Side-chain replacements in a minibinder designed against Cas2

The starting design was an 81-residue minibinder that laid two helices against the CRISPR-associated endonuclease Cas2 from Burkholderiales. All structures and binding effects described here were predicted by computation, and none was measured.

Target sequence: MSLHANARWLVTYDIADPRRLARVFKFLKKQGVPVQYSVFQVDASAAKTGNLMVQMAKLIDADADDVRAYRLPENTWKTTLGAGILPEGVLVTAKDLL

Starting binder sequence: DDEEDKRTLIEMFRLAAARYRELAEKRRRGELTEEEAREMARLRRHMGATLRWLREILRETGEEDTDPDFAELIRIFENLP

The two are predicted to dock like this:
Amino acid sequence: MSLHANARWLVTYDIADPRRLARVFKFLKKQGVPVQYSVFQVDASAAKTGNLMVQMAKLIDADADDVRAYRLPENTWKTTLGAGILPEGVLVTAKDLL
Amino acid sequence: DDEEDKRTLIEMFRLAAARYRELAEKRRRGELTEEEAREMARLRRHMGATLRWLREILRETGEEDTDPDFAELIRIFENLP
């Protein structure tokens, strides 16, 4: 996979300070969609995702805060990573249920 | 800036509380996973930190006892299952 090919990422964060938390949340809302509390899905190239992580590093306190990005395999949108992480309109067809 | 951060944190607090209640229901049914238990603890920490921060900025303006958003968030927090 090239650095410029789009992929799907989960970006997770645990921010100790409320002010920094608000700024990280506002930043990520511009980049992707929330899939659960403190977890965003971002559809971007590896290069763009790396740049987003560099920008977030400037918003956080590395000694107190945690931010991570996980690249998802091509077809993981069917895999539940937690409650509510299912792509809209894909998983729950009648034949997928039974 | 503090006002914008306050609005964002109130939004996040309400989302955290809603998720916390959802997980608390799973706990009542005996269906809570270890990861979900850690999530509940994290949600409570985030909500508590938000209340502490909001209390401090409201004390600086003398509004701690009169701010309706703060009063509401305290009620939500105190009534979490």

On binder helix 1, Thr8, Leu9, Glu11 and Met12 covered a nonpolar patch formed by target Pro18, Leu21, Ala22 and Phe25. Around it, binder Glu4, Asp5 and Glu11 made salt bridges to a basic rim of target Arg23, Lys26 and Lys29. On helix 2, binder Arg42, Arg45 and His46 met target Asp14, while binder Ala49 and Trp53 rested on target Pro18. Both helices touched target Tyr37. Each mutant was made from the best design so far and compared with it. Below, residues belong to the binder unless marked as the target's.

The first mutant, Glu4→Phe/Glu11→Gly/Arg19→Lys, was strongly disfavored by the calculation. It could not be placed reliably on the target, so its contacts were unknown. It lacked the acids that had paired with target Lys26 and Lys29, and glycine may also have destabilized helix 1.

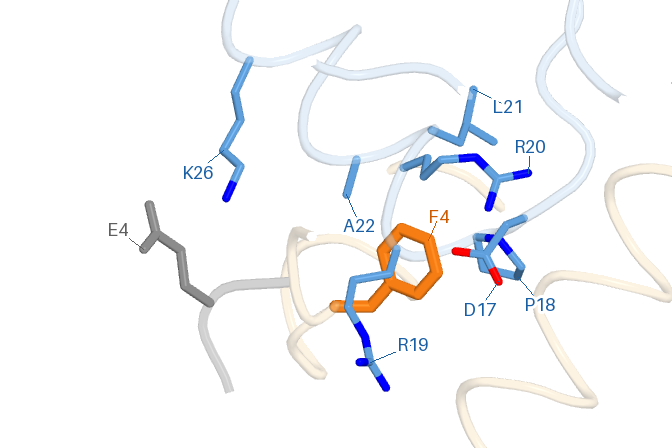
Glu4→Phe is overlaid on the earlier pose near target Ala22 and Lys26, with the old side chain gray, the new one orange and target residues blue. Each close-up shows one of several predicted models, with close polar atoms joined by dashes; a bond that most other predictions lack is treated as absent in the text.

Asp2→Leu gave a predicted loss. Asp2 had only grazed target Arg19, and leucine found no lasting partner. The binder shifted, bringing Leu15 against target Tyr37 but breaking the salt bridges from Glu4 to target Lys26 and from Asp5 to target Arg23. An acidic helix start may help align the binder with the basic rim.

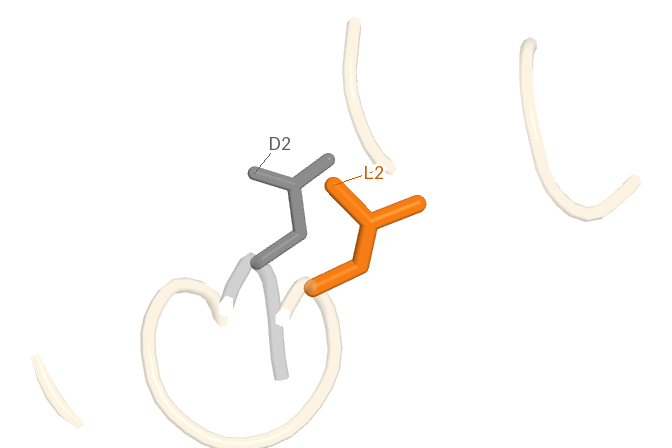
Asp2→Leu is shown, with no target residue near enough to draw.

For Thr8→Ile/His46→Leu/Trp53→Ser, the predicted loss was large, and no dependable pose emerged. Leucine could not reproduce the hydrogen bonds from His46 to target Asp14 and Tyr37, and serine offered far less surface than tryptophan for covering target Pro18. Either might have mattered, as might the change at Thr8.

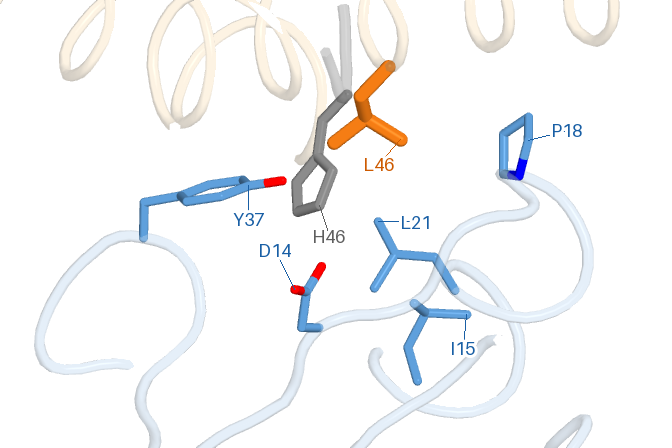
His46→Leu is shown among target Asp14, Leu21 and Tyr37.

Leu15→Ala/His46→Asp/Trp53→Tyr was favored by the calculation and became the best design so far. Tyr53 still covered target Pro18 and added a hydrogen bond to target Arg19, which also formed a salt bridge with Asp2. Asp46 kept the hydrogen bond and packing with target Tyr37, which Ala15 only brushed. However, Asp46 also put a negative charge beside target Asp14, where histidine had made a hydrogen bond. The new polar contacts may have outweighed that repulsion, but no replacement could be credited alone.

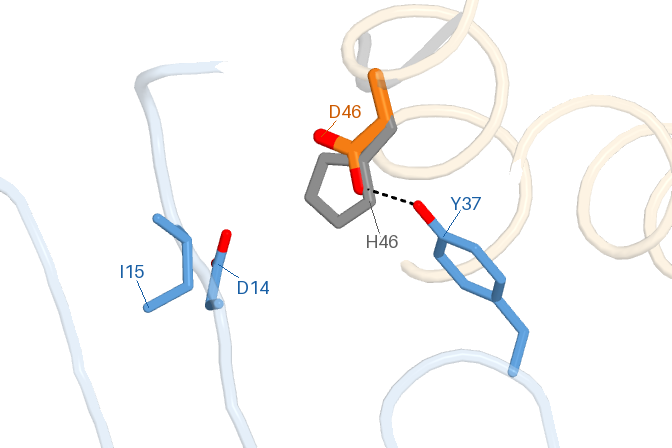
His46→Asp appears beside target Asp14, Ile15 and Tyr37.

The calculation disfavored Glu4→Tyr. Tyrosine still lay against target Lys26 but could not form the glutamate's salt bridge. Some packing was gained elsewhere, while Asp2, Asp5 and Leu9 lost contacts with target Arg19, Ala22 and Pro18, respectively. An acid apparently suited this basic edge better than an aromatic ring.

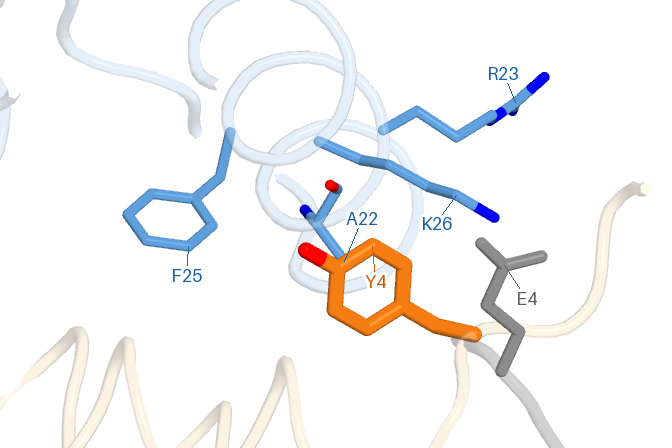
Glu4→Tyr is shown with target Ala22, Arg23, Phe25 and Lys26.

Ala16→Ser/Arg42→Gln/Arg45→Val produced a large predicted loss and left the binding pose uncertain. Both arginines had contacted target Asp14, Arg45 through a salt bridge, and Ala16 had rested on target Tyr37. Removing the positive charges may have left the repulsion between Asp46 and target Asp14 uncompensated.

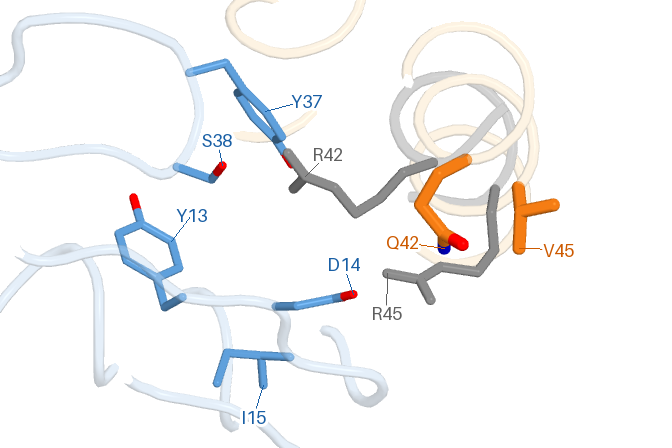
Arg42→Gln/Arg45→Val is overlaid on the earlier pose near target Asp14, Tyr37 and Ser38.

Ala16→Gln/Arg19→Glu/Tyr53→Leu was heavily disfavored. Gln16 hydrogen-bonded to target Tyr37, and Glu19 reached that residue's backbone, whereas the arginine had lain on target Gln36. Leu53 touched target Pro18 and Arg19 without the tyrosine's hydrogen bond. The binder moved, gaining salt bridges through Arg42 and Glu56 but losing contacts through Asp2, Asp5 and Leu9. The added polar contacts apparently did not repay what was disturbed.

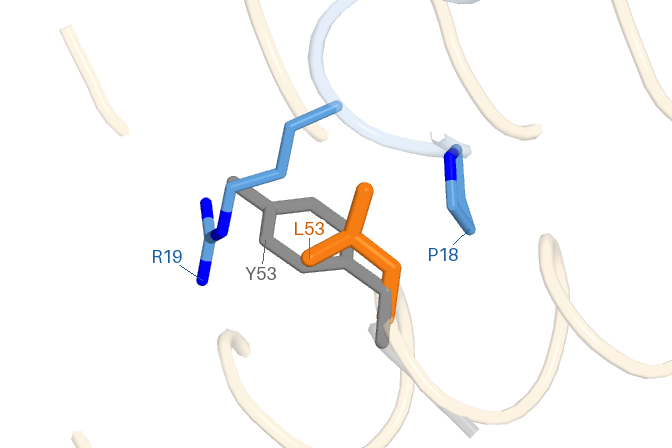
Tyr53→Leu is shown by target Pro18 and Arg19, with the old binder overlaid on the new pose.

Ala16→Met/Arg19→Lys/Ala49→Pro led to a predicted loss. Met16 and Pro49 kept the alanines' partners, target Tyr37 and Pro18, but Lys19 gave up the contact with target Gln36. Contacts elsewhere rearranged, and Asp2 lost its salt bridge. Proline lacks a backbone amide hydrogen and may have strained helix 2, although its effect was not isolated.

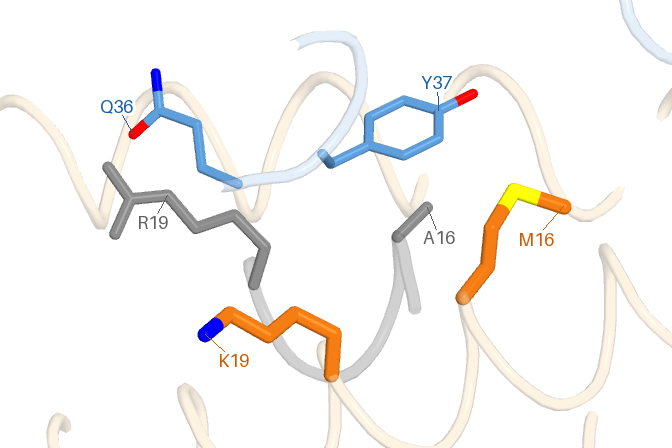
Ala16→Met/Arg19→Lys appears next to target Gln36 and Tyr37.

With Arg19→His/Glu39→Leu/Arg42→Lys, the prediction was essentially unchanged, and the mutant was not kept. His19 stayed on target Gln36, and position 39 remained marginal. Where Arg42 had simply lain against target Asp14, Lys42 formed a salt bridge to it and hydrogen bonds to target Ser38 and the target Tyr13 backbone. These additions may have been offset as Met12 left target Tyr37 and Tyr53 lost its hydrogen bond.

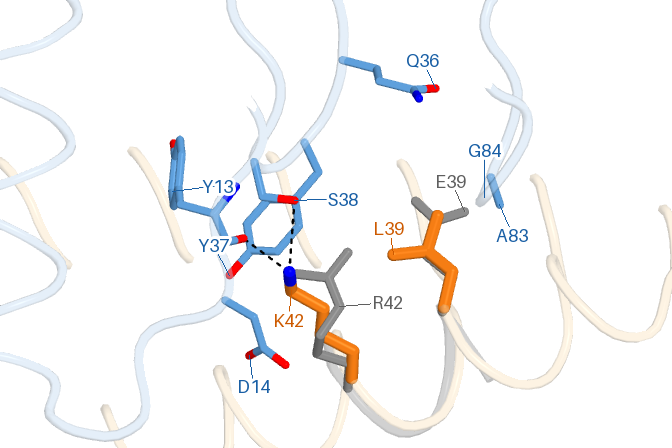
Glu39→Leu/Arg42→Lys is shown with target Tyr13, Asp14, Gln36, Tyr37 and Ser38.

Met12→Ile yielded a predicted gain and was carried forward. Isoleucine touched the same target residues as methionine, namely Leu21, Phe25 and Tyr37. Elsewhere, Tyr53 settled against target Arg19, and Asp2 lost its salt bridge to that residue. The contacts alone did not explain the gain, but a stiffer, branched side chain may have fitted the nonpolar patch more snugly or lost less freedom on burial.

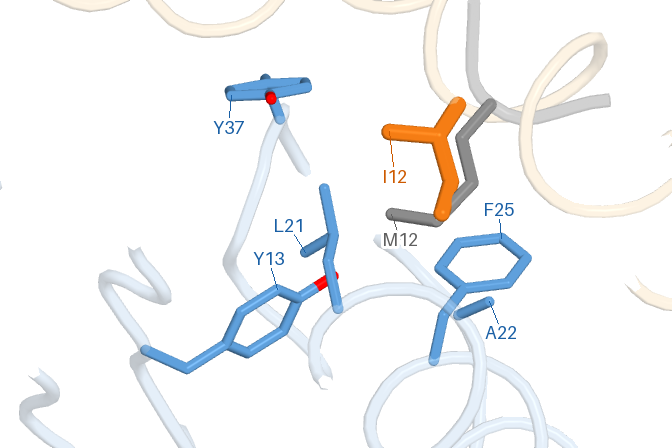
Met12→Ile is shown among target Leu21, Ala22, Phe25 and Tyr37.

Glu63→Arg was neither favored nor disfavored and was set aside. Neither side chain at this loop position made a persistent contact with the target, which probably explained the indifference to charge reversal.

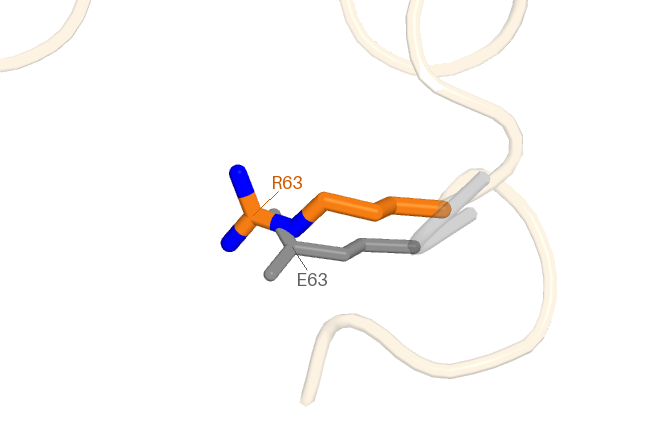
Glu63→Arg is shown, with no target residue within drawing range.

Asp5→Ile/Ile12→Val/Tyr53→Ser brought a large predicted loss. Ile5 could not keep the salt bridge to target Lys26, and the shorter Val12 reached target Leu21 and Phe25 but not Tyr37. Ser53 still touched target Pro18 but lost both packing and hydrogen bonding with target Arg19. Thinning the contacts of both helices at once was the likely cause.

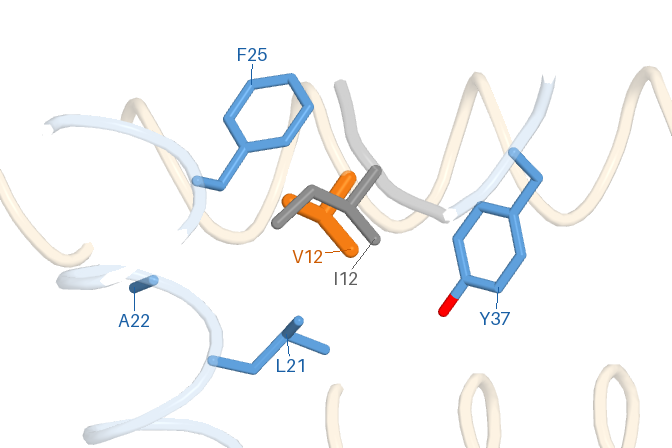
Ile12→Val appears with target Leu21, Ala22, Phe25 and Tyr37.

Thr8→Tyr/Glu35→Trp/Thr50→Met made no appreciable difference to the prediction and was not retained. Met50 lay against target Pro18 and Leu21, where threonine had only skimmed the proline. Tyr8 stayed on target Phe25 and Lys26 but left target Ala22, and Asp5 lost its salt bridge. Position 35 remained outside the interface. The added and lost contacts may have cancelled.

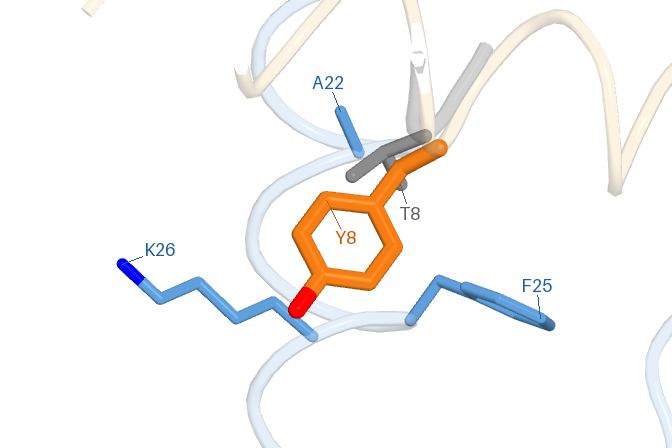
Thr8→Tyr is shown beside target Ala22, Phe25 and Lys26.

Ile12→Thr was disfavored by the calculation. Threonine kept the contact with target Phe25 but no longer reached target Leu21 or Tyr37. Since both side chains branch at the beta carbon, this single replacement suggested that branching was not enough, and that position 12 also needed nonpolar bulk.

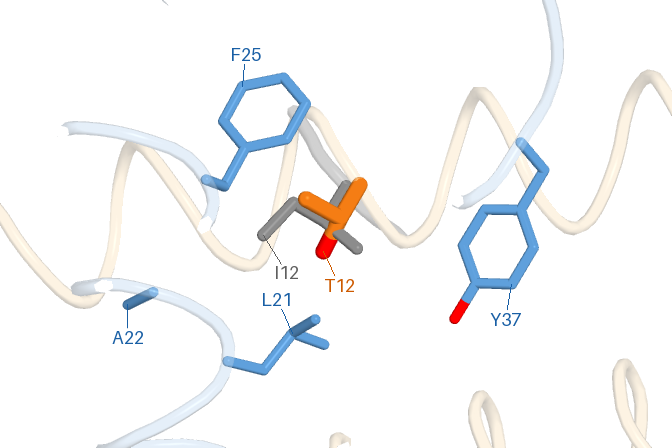
Ile12→Thr is shown with target Leu21, Ala22, Phe25 and Tyr37.

Glu4→Trp/Glu11→Leu/Arg42→Asp resulted in a large predicted loss. The binder changed position, though Trp4 and Leu11 still lay on target Lys26 and Phe25. The salt bridge from Glu11 to target Lys29 disappeared, as did the hydrogen bond that Arg42 had by then formed with target Ser38. Asp42 had no stable contact and may have been repelled by target Asp14. Packing seemed a poor substitute for complementary charge.

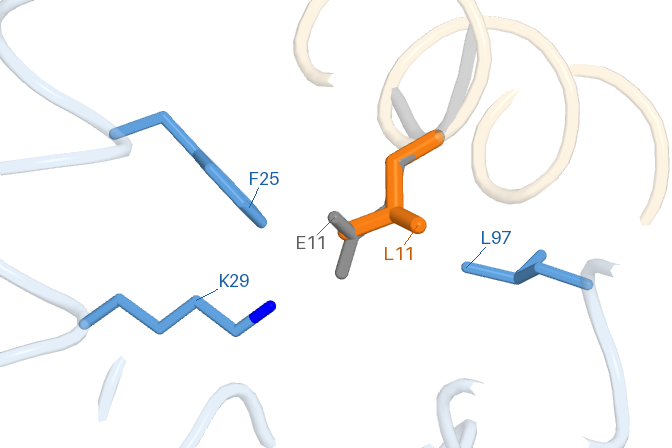
Glu11→Leu is shown near target Phe25, Lys29 and Leu97, with the old binder overlaid on the new pose.

Thr8→Leu was neutral in the calculation, and threonine was kept. Like tyrosine before it, leucine contacted target Phe25 and Lys26 but not Ala22, and the salt bridge from Asp5 to target Lys26 was lost. Position 8 thus seemed able to accept a larger side chain without profiting from it.

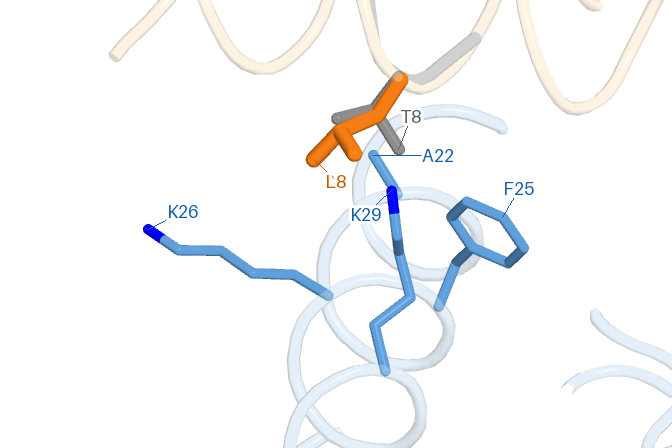
Thr8→Leu appears among target Ala22, Phe25, Lys26 and Lys29.

Leu9→Ala/Ala49→Gly/Thr61→Leu gave a predicted gain and became the best design so far. Ala9 gave up the leucine's contacts with target Pro18 and Ala22, Gly49 only brushed target Pro18, and position 61 stayed off the interface. Meanwhile, Ile12 exchanged target Tyr37 for target Ala22, Glu11 added packing against target Lys29, and Arg45 hydrogen-bonded to the backbone of target Ile15. Asp46 also no longer sat close to target Asp14. Smaller side chains around the target's proline may have let the helices seat better, although the replacements were not tested separately.

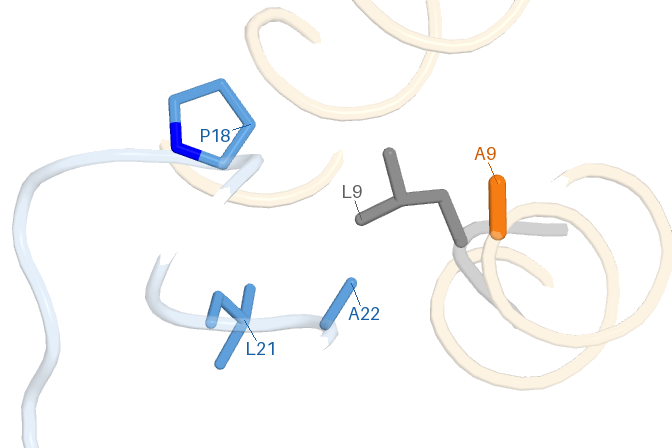
Leu9→Ala is shown with target Pro18, Leu21 and Ala22.

Glu11→Phe/Ala16→Phe/Asp46→Val was strongly disfavored, and no trustworthy placement was found. The mutant lacked the side chains that had made the salt bridge to target Lys29 and the hydrogen bond to target Tyr37. Phenylalanine at position 16 may also have crowded that tyrosine.

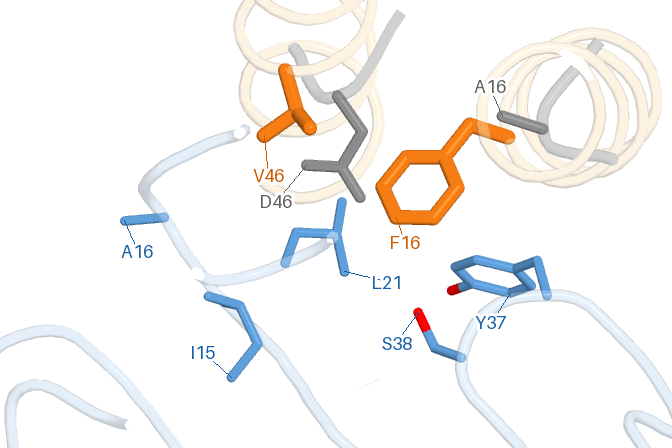
Ala16→Phe/Asp46→Val is shown near target Ile15, Leu21, Tyr37 and Ser38.

The best design overall carried Leu9→Ala/Met12→Ile/Leu15→Ala/His46→Asp/Ala49→Gly/Trp53→Tyr/Thr61→Leu. It showed a large predicted gain over the starting design, and its interface was modelled with confidence.

Final binder sequence: DDEEDKRTAIEIFRAAAARYRELAEKRRRGELTEEEAREMARLRRDMGGTLRYLREILRELGEEDTDPDFAELIRIFENLP

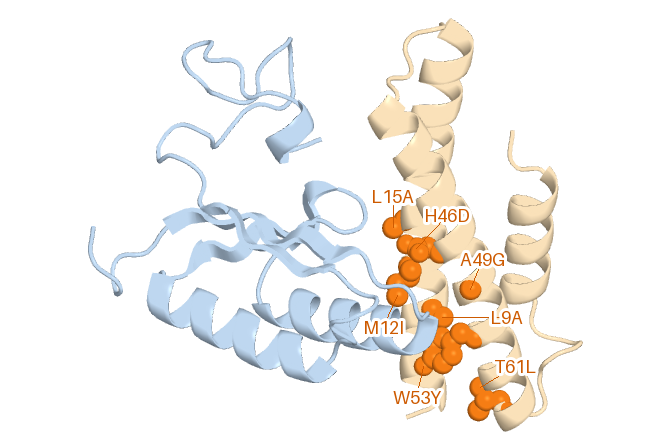
The whole final complex is shown with the target pale blue, the binder pale orange and the side chains that differ from the start as orange spheres.

Taken together, the predictions favored a nonpolar center flanked by complementary charges. Position 12 carried the center, where isoleucine on target Leu21, Ala22 and Phe25 was preferred to methionine or threonine. Nearby position 8 accepted threonine, leucine or tyrosine. Acids were favored along the basic rim, with single replacements supporting Asp2 and Glu4, while Asp5 and Glu11 paired with target Lys26 and Lys29.

Evidence for the remaining positions came from combined replacements or modelled contacts alone and was less direct. The favored arrangement placed basic side chains at 42 and 45 beside target Asp14, and surrounded target Tyr37 with Ala16, Arg19, Leu43 and a hydrogen-bonding Asp46. It had small residues at 9 and 49, Tyr53 over target Pro18 and Arg19, and Glu56 paired with that arginine. The predictions argued against trading the rim-facing acids for hydrophobic residues or placing a small polar residue at 12. They also disfavored combinations that removed the positive charge at 42 or 45, made 46 nonpolar, enlarged 16, put proline at 49 or took the aromatic ring from 53.